# A nanobody against a TfoX domain from Methanobacterium

A proline sat within a helix on the face of our target, offering a small nonpolar ring among leucines, methionines and charged side chains. The target was a TfoX N-terminal domain-containing protein from Methanobacterium, and the binder was a 123-residue nanobody.

The target sequence: MKYYDEIISGKLRLQLEKEIMDWPDVSTKKMFGCPCYMVDEKIFVFLVTNGIVITQLKPDELKGLQKLTNTLYFQAGKRTVKKWTKITVTSEAELMQLLPYIKMSYNSLMGD

The starting nanobody: QVQLVESGGGLVQAGGSLRLSCAASGALSRFFSITWFRQAPGKEREFVAAVYPKIDLKTYLPSVKGRFTISRDNAKNTVYLQMSSLKPEDTAVYYCGGALGPDRIFGRTIDYWGQGTQVTVSS

Backbone model:
Amino acid sequence: MKYYDEIISGKLRLQLEKEIMDWPDVSTKKMFGCPCYMVDEKIFVFLVTNGIVITQLKPDELKGLQKLTNTLYFQAGKRTVKKWTKITVTSEAELMQLLPYIKMSYNSLMGD
Amino acid sequence: QVQLVESGGGLVQAGGSLRLSCAASGALSRFFSITWFRQAPGKEREFVAAVYPKIDLKTYLPSVKGRFTISRDNAKNTVYLQMSSLKPEDTAVYYCGGALGPDRIFGRTIDYWGQGTQVTVSS
Repeated sequence: MKYYDEIISGKLRLQLEKEIMDWPDVSTKKMFGCPCYMVDEKIFVFLVTNGIVITQLKPDELKGLQKLTNTLYFQAGKRTVKKWTKITVTSEAELMQLLPYIKMSYNSLMGD
Repeated sequence: QVQLVESGGGLVQAGGSLRLSCAASGALSRFFSITWFRQAPGKEREFVAAVYPKIDLKTYLPSVKGRFTISRDNAKNTVYLQMSSLKPEDTAVYYCGGALGPDRIFGRTIDYWGQGTQVTVSS
């Protein structure tokens, strides 16, 4: 099963990387074909075709994001999936407006 | 009641610079975000740049990144948009918007709006 297609979403990957790869301690790794972005080997955001998955939001941050846009749970176990918010991203402007939530996820791993 | 007042708009030739100011009547730390938007005639209001005081983040519309810089002066309760290398397509009314919470994206729930300031870029 293919979760990420570089032909379809490579432009989104480049745009995301321009914004986040300069943040302290960020590393990248492919997992199940998906580009993943990590601090201390924990993922804070990863790419899927036409979207992103944000993985470290606190419950109130997650609820805030869910009020703003349609979100999906990434399919796994019940408890873990509810933290993993999938958002369809159709434009660079939409990605830029999601950066606060990506930063909140990153900050959760930095202890902020 | 918070007020936001934009200033610094005007007429400038292509390649020129302007600095827009957004003066708030209270501390900037009260806001989750302070965002510059623009609206050209006949077009939808468009995100330009934002500062997020509580999470130390600045974001930009990709087409203005490298030309525009958002900054703030907490002592003056003012957010700035420094615009450089201006192009005719940057012509618009520029609005400052403040949001108190993190629960809105794409400028859909801004709690406080300024009146707008006109920027006109001529060739």

Structures and changes in binding all came from computer prediction, with nothing measured at the bench. Numbering ran sequentially along each chain, without an antibody scheme.

That proline was the target's P100. In the starting model, the binder's F32 in CDR1 and Y52, I55 and L57 in CDR2 gathered around it, while CDR3 reached the target's L68 and Q97. A script chose each mutation and applied it to the best design so far.

## 1. L57T

All told, the L57T variant was predicted to bind more weakly than the start. The leucine had rested against target L99 and P100, and with threonine the binder could not be placed reliably. A shorter, more polar side chain probably covered that greasy patch poorly.

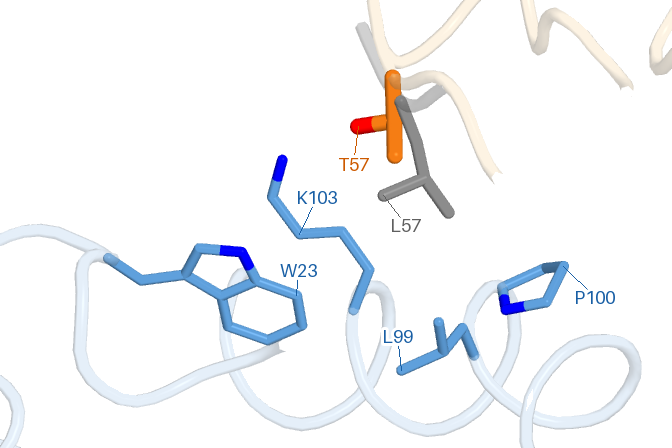
L57T laid onto the earlier pose near target W23, L99, P100 and K103, with the old side chain gray, the new one orange and target residues blue. Each close-up shows one of several predicted models, with close polar atoms joined by dashes; a bond that most other predictions lack is treated as absent in the text.

## 2. P53F

With P53F, the binder's predicted hold tightened greatly, and we carried the mutation forward. Neither residue at this CDR2 position kept steady contact with the target, but binder D103 gained a salt bridge to target K67. The effect was presumably indirect, perhaps through loop shape.

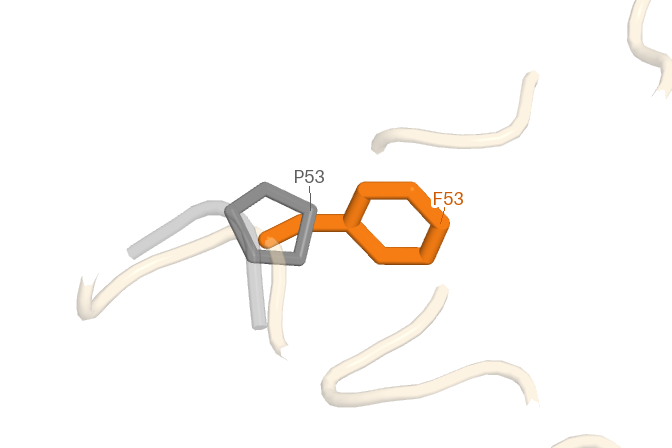
P53F, with no target residue close enough to draw.

## 3. Y52G

After Y52G, the complex was expected to form far less readily. The tyrosine had leaned on target P100, whereas glycine made no lasting contact, and binder I55 lost its backbone hydrogen bond to target K103. Aromatic rings stack well against proline, and removing this one may also have loosened CDR2.

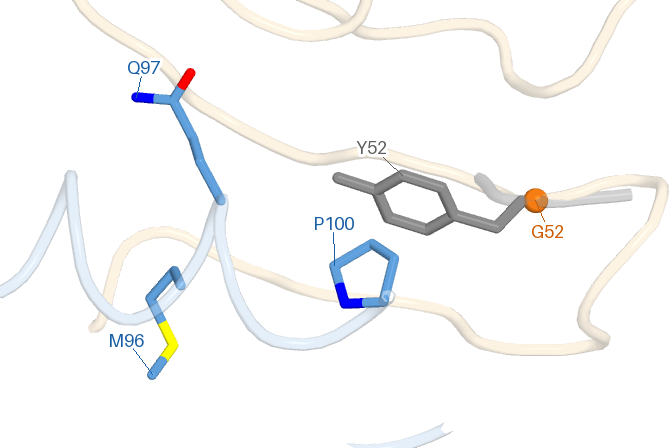
Y52G beside target M96, Q97 and P100.

## 4. L57M

One would expect the L57M variant to bind more weakly than the best design so far. Methionine kept target L99 and P100 and added W23 and K103, yet the binder's I55 hydrogen bond and D103 salt bridge disappeared. Binder R108 also came near the like-charged target K67. The longer reach apparently cost polar contacts elsewhere.

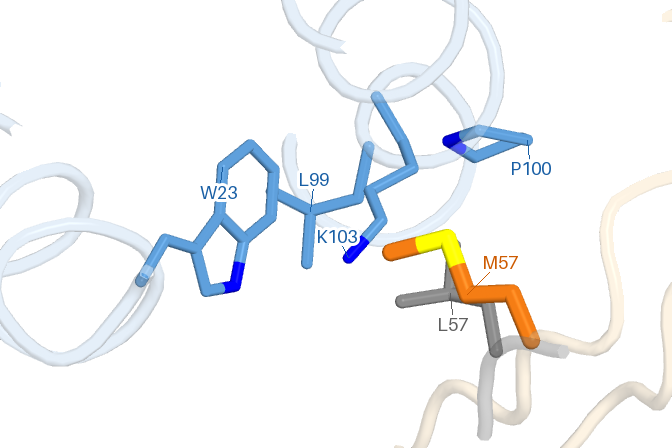
L57M among target W23, L99, P100 and K103.

## 5. P102W

Checked in silico, P102W looked like a large downgrade. This CDR3 position kept its backbone hydrogen bond to target Y101, and the tryptophan added contacts with target E61 and M104. However, binder F47, P62 and D103 came away from target Q97, E92 and G64, respectively, suggesting that the bulky ring shifted the binder.

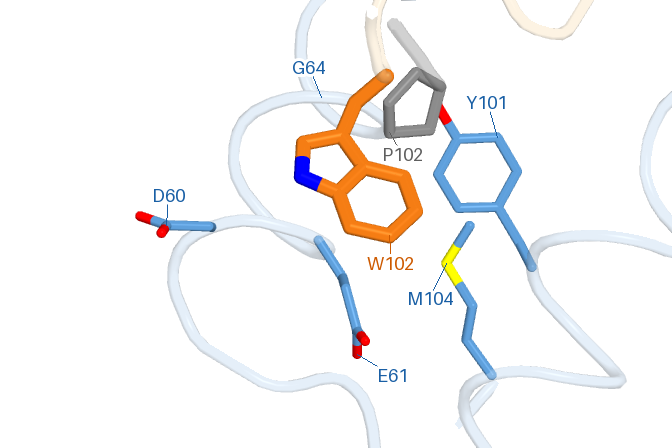
P102W near target E61, Y101 and M104.

## 6. R108L

Predicted binding after R108L was far worse than that of the best design so far. The CDR3 arginine had only grazed target K67 and L68, and leucine found no steady partner. The binder's D103 salt bridge and I55 hydrogen bond both vanished, so the arginine may have helped organize the loop.

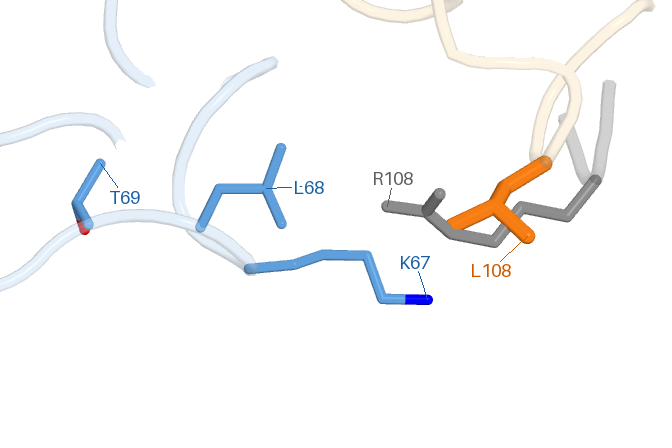
R108L beside target K67, L68 and T69.

## 7. T59L

Overall, the T59L variant bound much more weakly in the model. Threonine in CDR2 had touched target L99, and leucine added M96 and P100. Meanwhile binder F47 left target Q97 and binder D103 left target G64, as though the larger side chain had propped the surfaces apart.

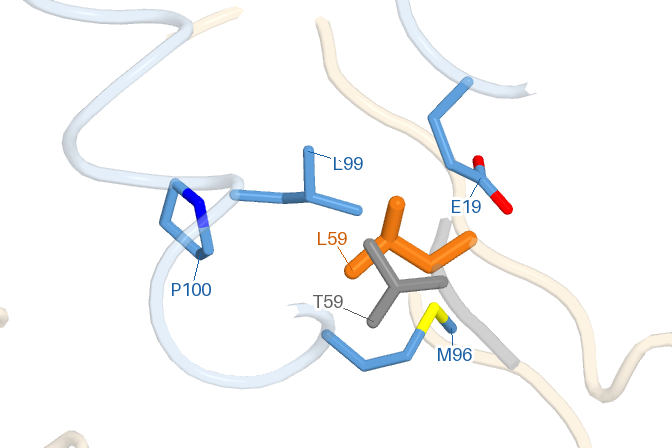
T59L facing target M96, L99 and P100.

## 8. I105Y

With I105Y, the computed hold on the target loosened sharply. The CDR3 isoleucine had nestled against target L68 and Y101, and the variant gave no trustworthy pose. A long ring with a polar tip probably did not fit that space.

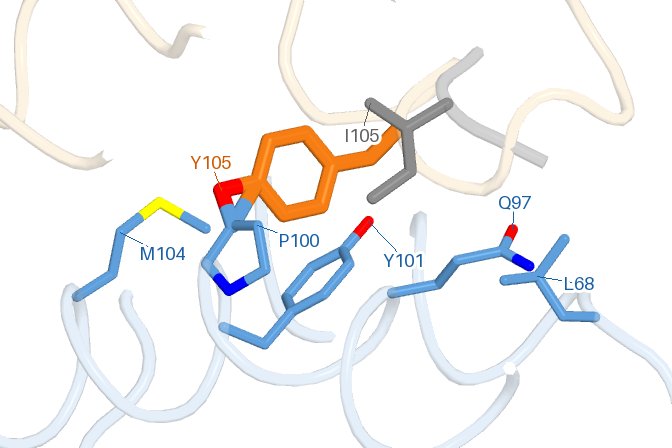
I105Y near target L68, P100 and Y101.

## 9. F106Y

Once the binder carried F106Y, its complex was predicted to form much less readily. This CDR3 ring kept target L68 and Q97 and exchanged T69 for L98. That small change hardly explained the loss, though burying a hydroxyl without a partner can be costly.

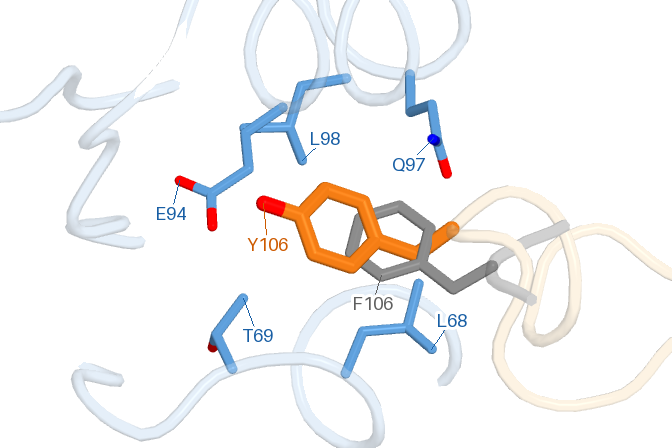
F106Y among target L68, T69, Q97 and L98.

## 10. F106W

We would expect the F106W variant to bind far more weakly than the best design so far. Tryptophan kept target T69 but gave up L68 and Q97 for E94, and binder F47 and D103 lost contacts too. The double ring seemed too large for phenylalanine's seat.

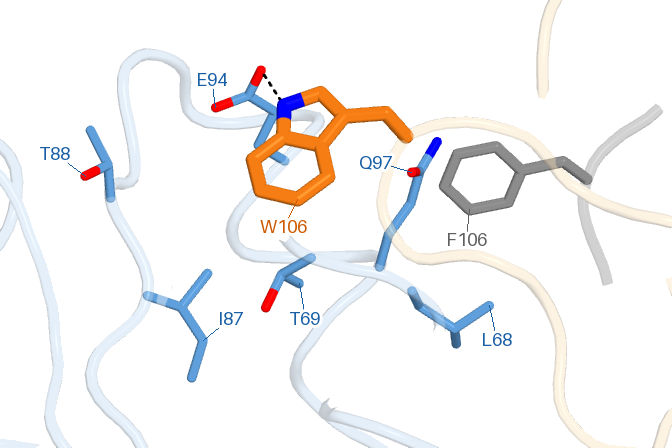
F106W, with the old binder laid onto the new pose, near target L68, T69, E94 and Q97.

## 11. L57Y

On the computer, L57Y looked like a major step down. Where leucine had covered target L99 and P100, tyrosine left the binder without a dependable placement. Its rigid ring and hydroxyl were plausibly a poor match for the patch.

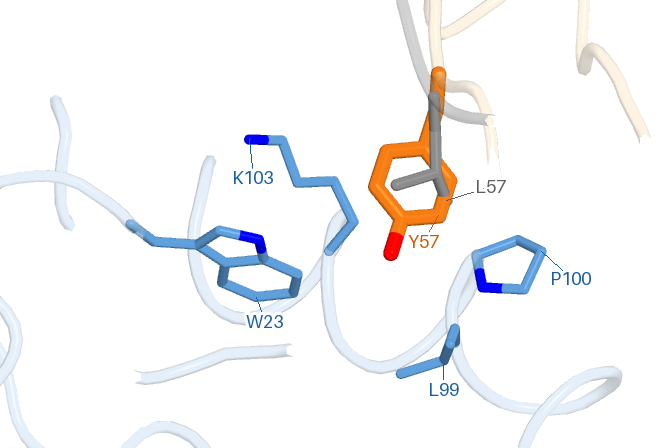
L57Y by target W23, L99, P100 and K103.

## 12. L57F

Modelled binding after L57F was worse than that of the best design so far. Like methionine, phenylalanine extended to target W23 and K103, and again the binder's I55 hydrogen bond and D103 salt bridge were lost. Binder T59 traded its contact with target L99 for a hydrogen bond to the target's M96 backbone, which evidently did not compensate.

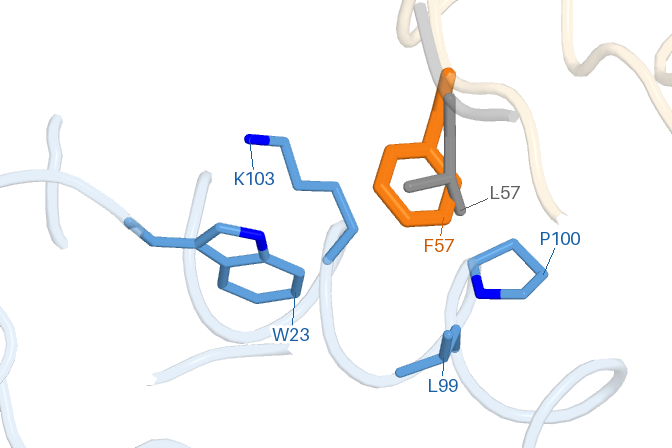
L57F among target W23, L99, P100 and K103.

## 13. D103Y

All told, the D103Y variant was computed to bind far more weakly. The aspartate had lain against target G64 and paired with K67; tyrosine kept neither, making a backbone hydrogen bond to target Y101 instead. Binder F106 also left target L68. Lost charge and added bulk could both have contributed.

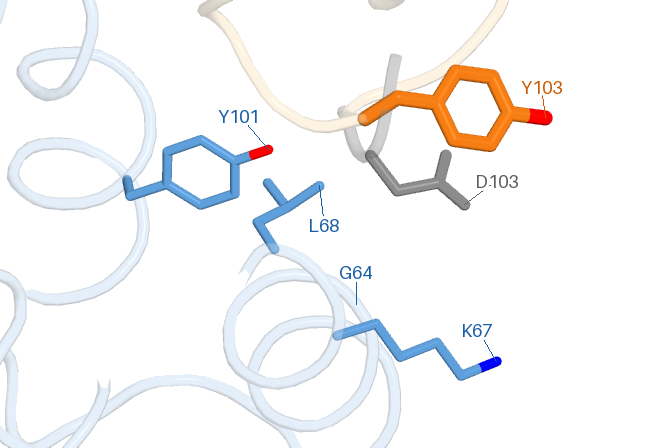
D103Y near target G64, K67 and Y101.

## 14. Y52K

With Y52K, the predicted grip loosened greatly, and no reliable pose emerged. A flexible, charged lysine had replaced the ring against target P100. Together with the glycine result, this suggested that the proline needed a broad, flat partner.

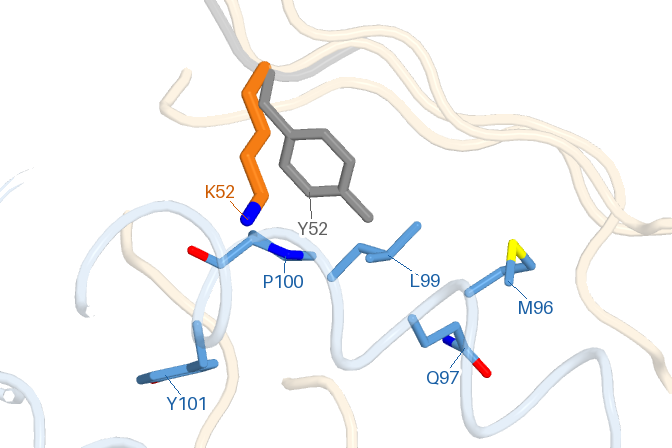
Y52K laid onto the earlier pose near target M96, L99 and P100.

## 15. F32W

After F32W, the complex was expected to form more readily, so this mutation joined P53F. In the best design so far, the phenylalanine had reached only target P100; tryptophan covered M104 as well. The wider ring likely buried more of this nonpolar surface.

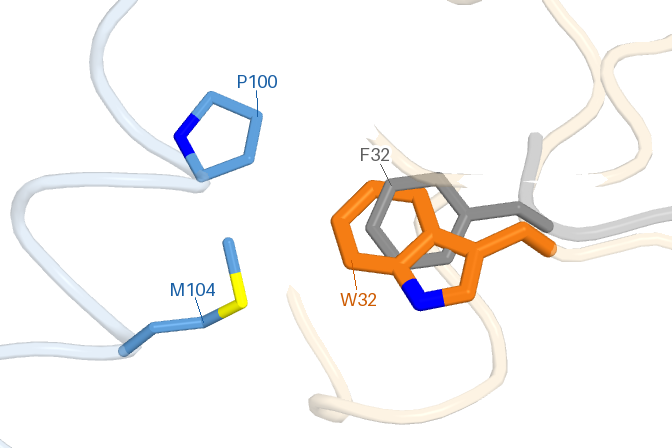
F32W beside target P100 and M104.

## 16. D103S

One would expect the D103S variant to bind less tightly than the best design so far. Serine stayed against target G64 but lost the salt bridge to K67, and binder I105 slipped off target L68. Since a small neutral residue also fell short, the negative charge itself probably mattered.

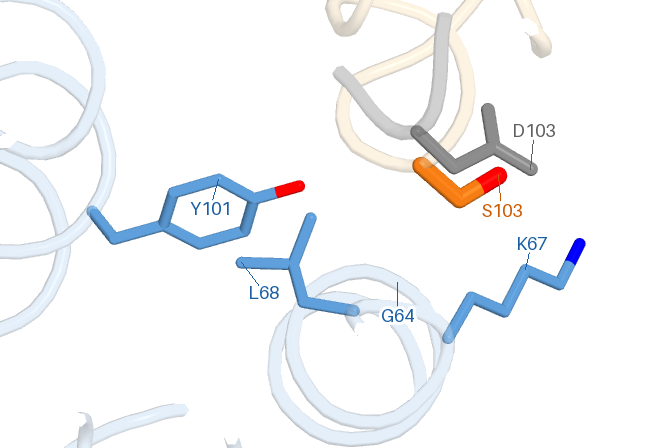
D103S near target G64, K67 and L68.

## 17. L57W

Checked in silico, L57W looked like a severe downgrade. With tryptophan replacing the leucine against target L99 and P100, the binder had no convincing placement. Smaller and larger substitutes had all scored worse, pointing to a close fit for leucine's shape.

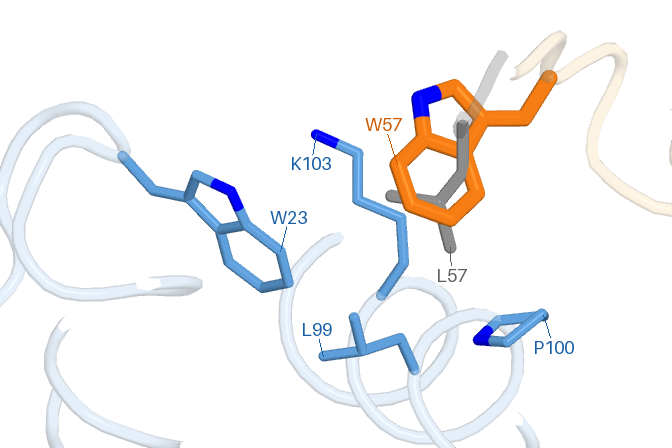
L57W by target W23, L99, P100 and K103.

## 18. P102H

Predicted binding after P102H was better than that of the best design so far, and we kept it. Histidine preserved the backbone hydrogen bond to target Y101 and, like tryptophan earlier, reached E61 and M104. It also lay against Y101 and hydrogen-bonded to it through its side chain, while binder I105 gained target Y101 and binder T109 gained target L68. The smaller, polar ring seemingly fitted without dislodging other contacts.

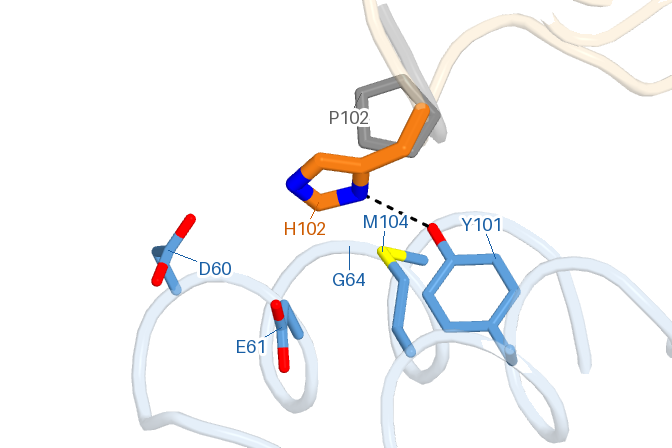
P102H near target E61, Y101 and M104.

## 19. R104T

Overall, the R104T variant was predicted to bind much more weakly. The CDR3 arginine had merely brushed target L68, and threonine made no steady contact. Yet binder H102, I105 and F106 lost their packing against target Y101, P100 and L68, respectively, suggesting that the arginine supported the loop's shape.

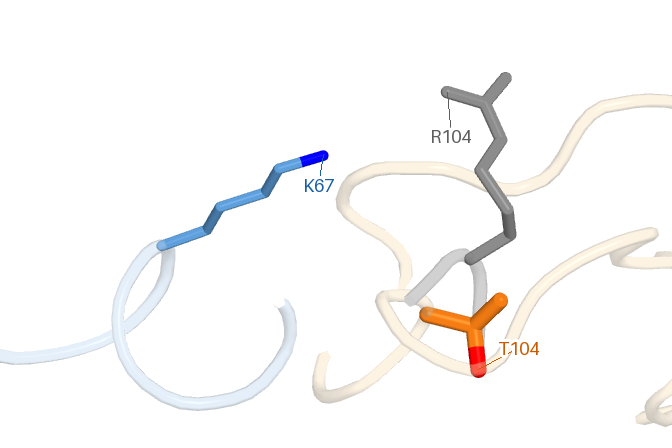
R104T near target K67.

## What this target wanted

The best design overall carried F32W+P53F+P102H. It was predicted to bind far better than the start, with a confidently modelled interface.

The final sequence: QVQLVESGGGLVQAGGSLRLSCAASGALSRFWSITWFRQAPGKEREFVAAVYFKIDLKTYLPSVKGRFTISRDNAKNTVYLQMSSLKPEDTAVYYCGGALGHDRIFGRTIDYWGQGTQVTVSS

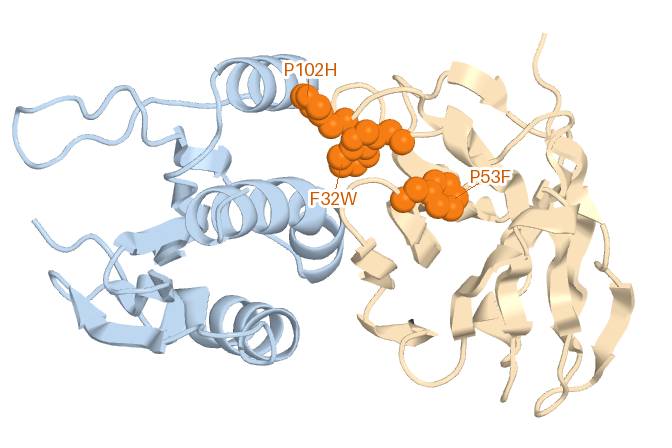
The final complex, with the target pale blue, the binder pale orange and side chains that differ from the start as orange spheres.

The predictions favored a closely fitted nonpolar cover over the target's L99, P100 and M104. On the binder, that meant tryptophan at 32, tyrosine at 52, leucine at 57 and a compact threonine at 59, with I55 hydrogen-bonding through its backbone to target K103. Phenylalanine at 53 helped without steady contact of its own.

In CDR3, they favored histidine at 102 against target Y101, an acidic residue at 103 for target K67, and isoleucine at 105 and phenylalanine at 106 around target L68. Binder framework residues completed the modelled interface, including F47 on target Q97 and K65 paired with target E19, though these were never varied.

The predictions argued against extra bulk at binder positions 57, 59, 105 and 106, tryptophan at 102, shortening 57, and removing the ring at 52 or the charge at 103. They also favored keeping the binder's R104 and R108, however light their contacts looked. New contacts tended to pay off only when the existing ones survived.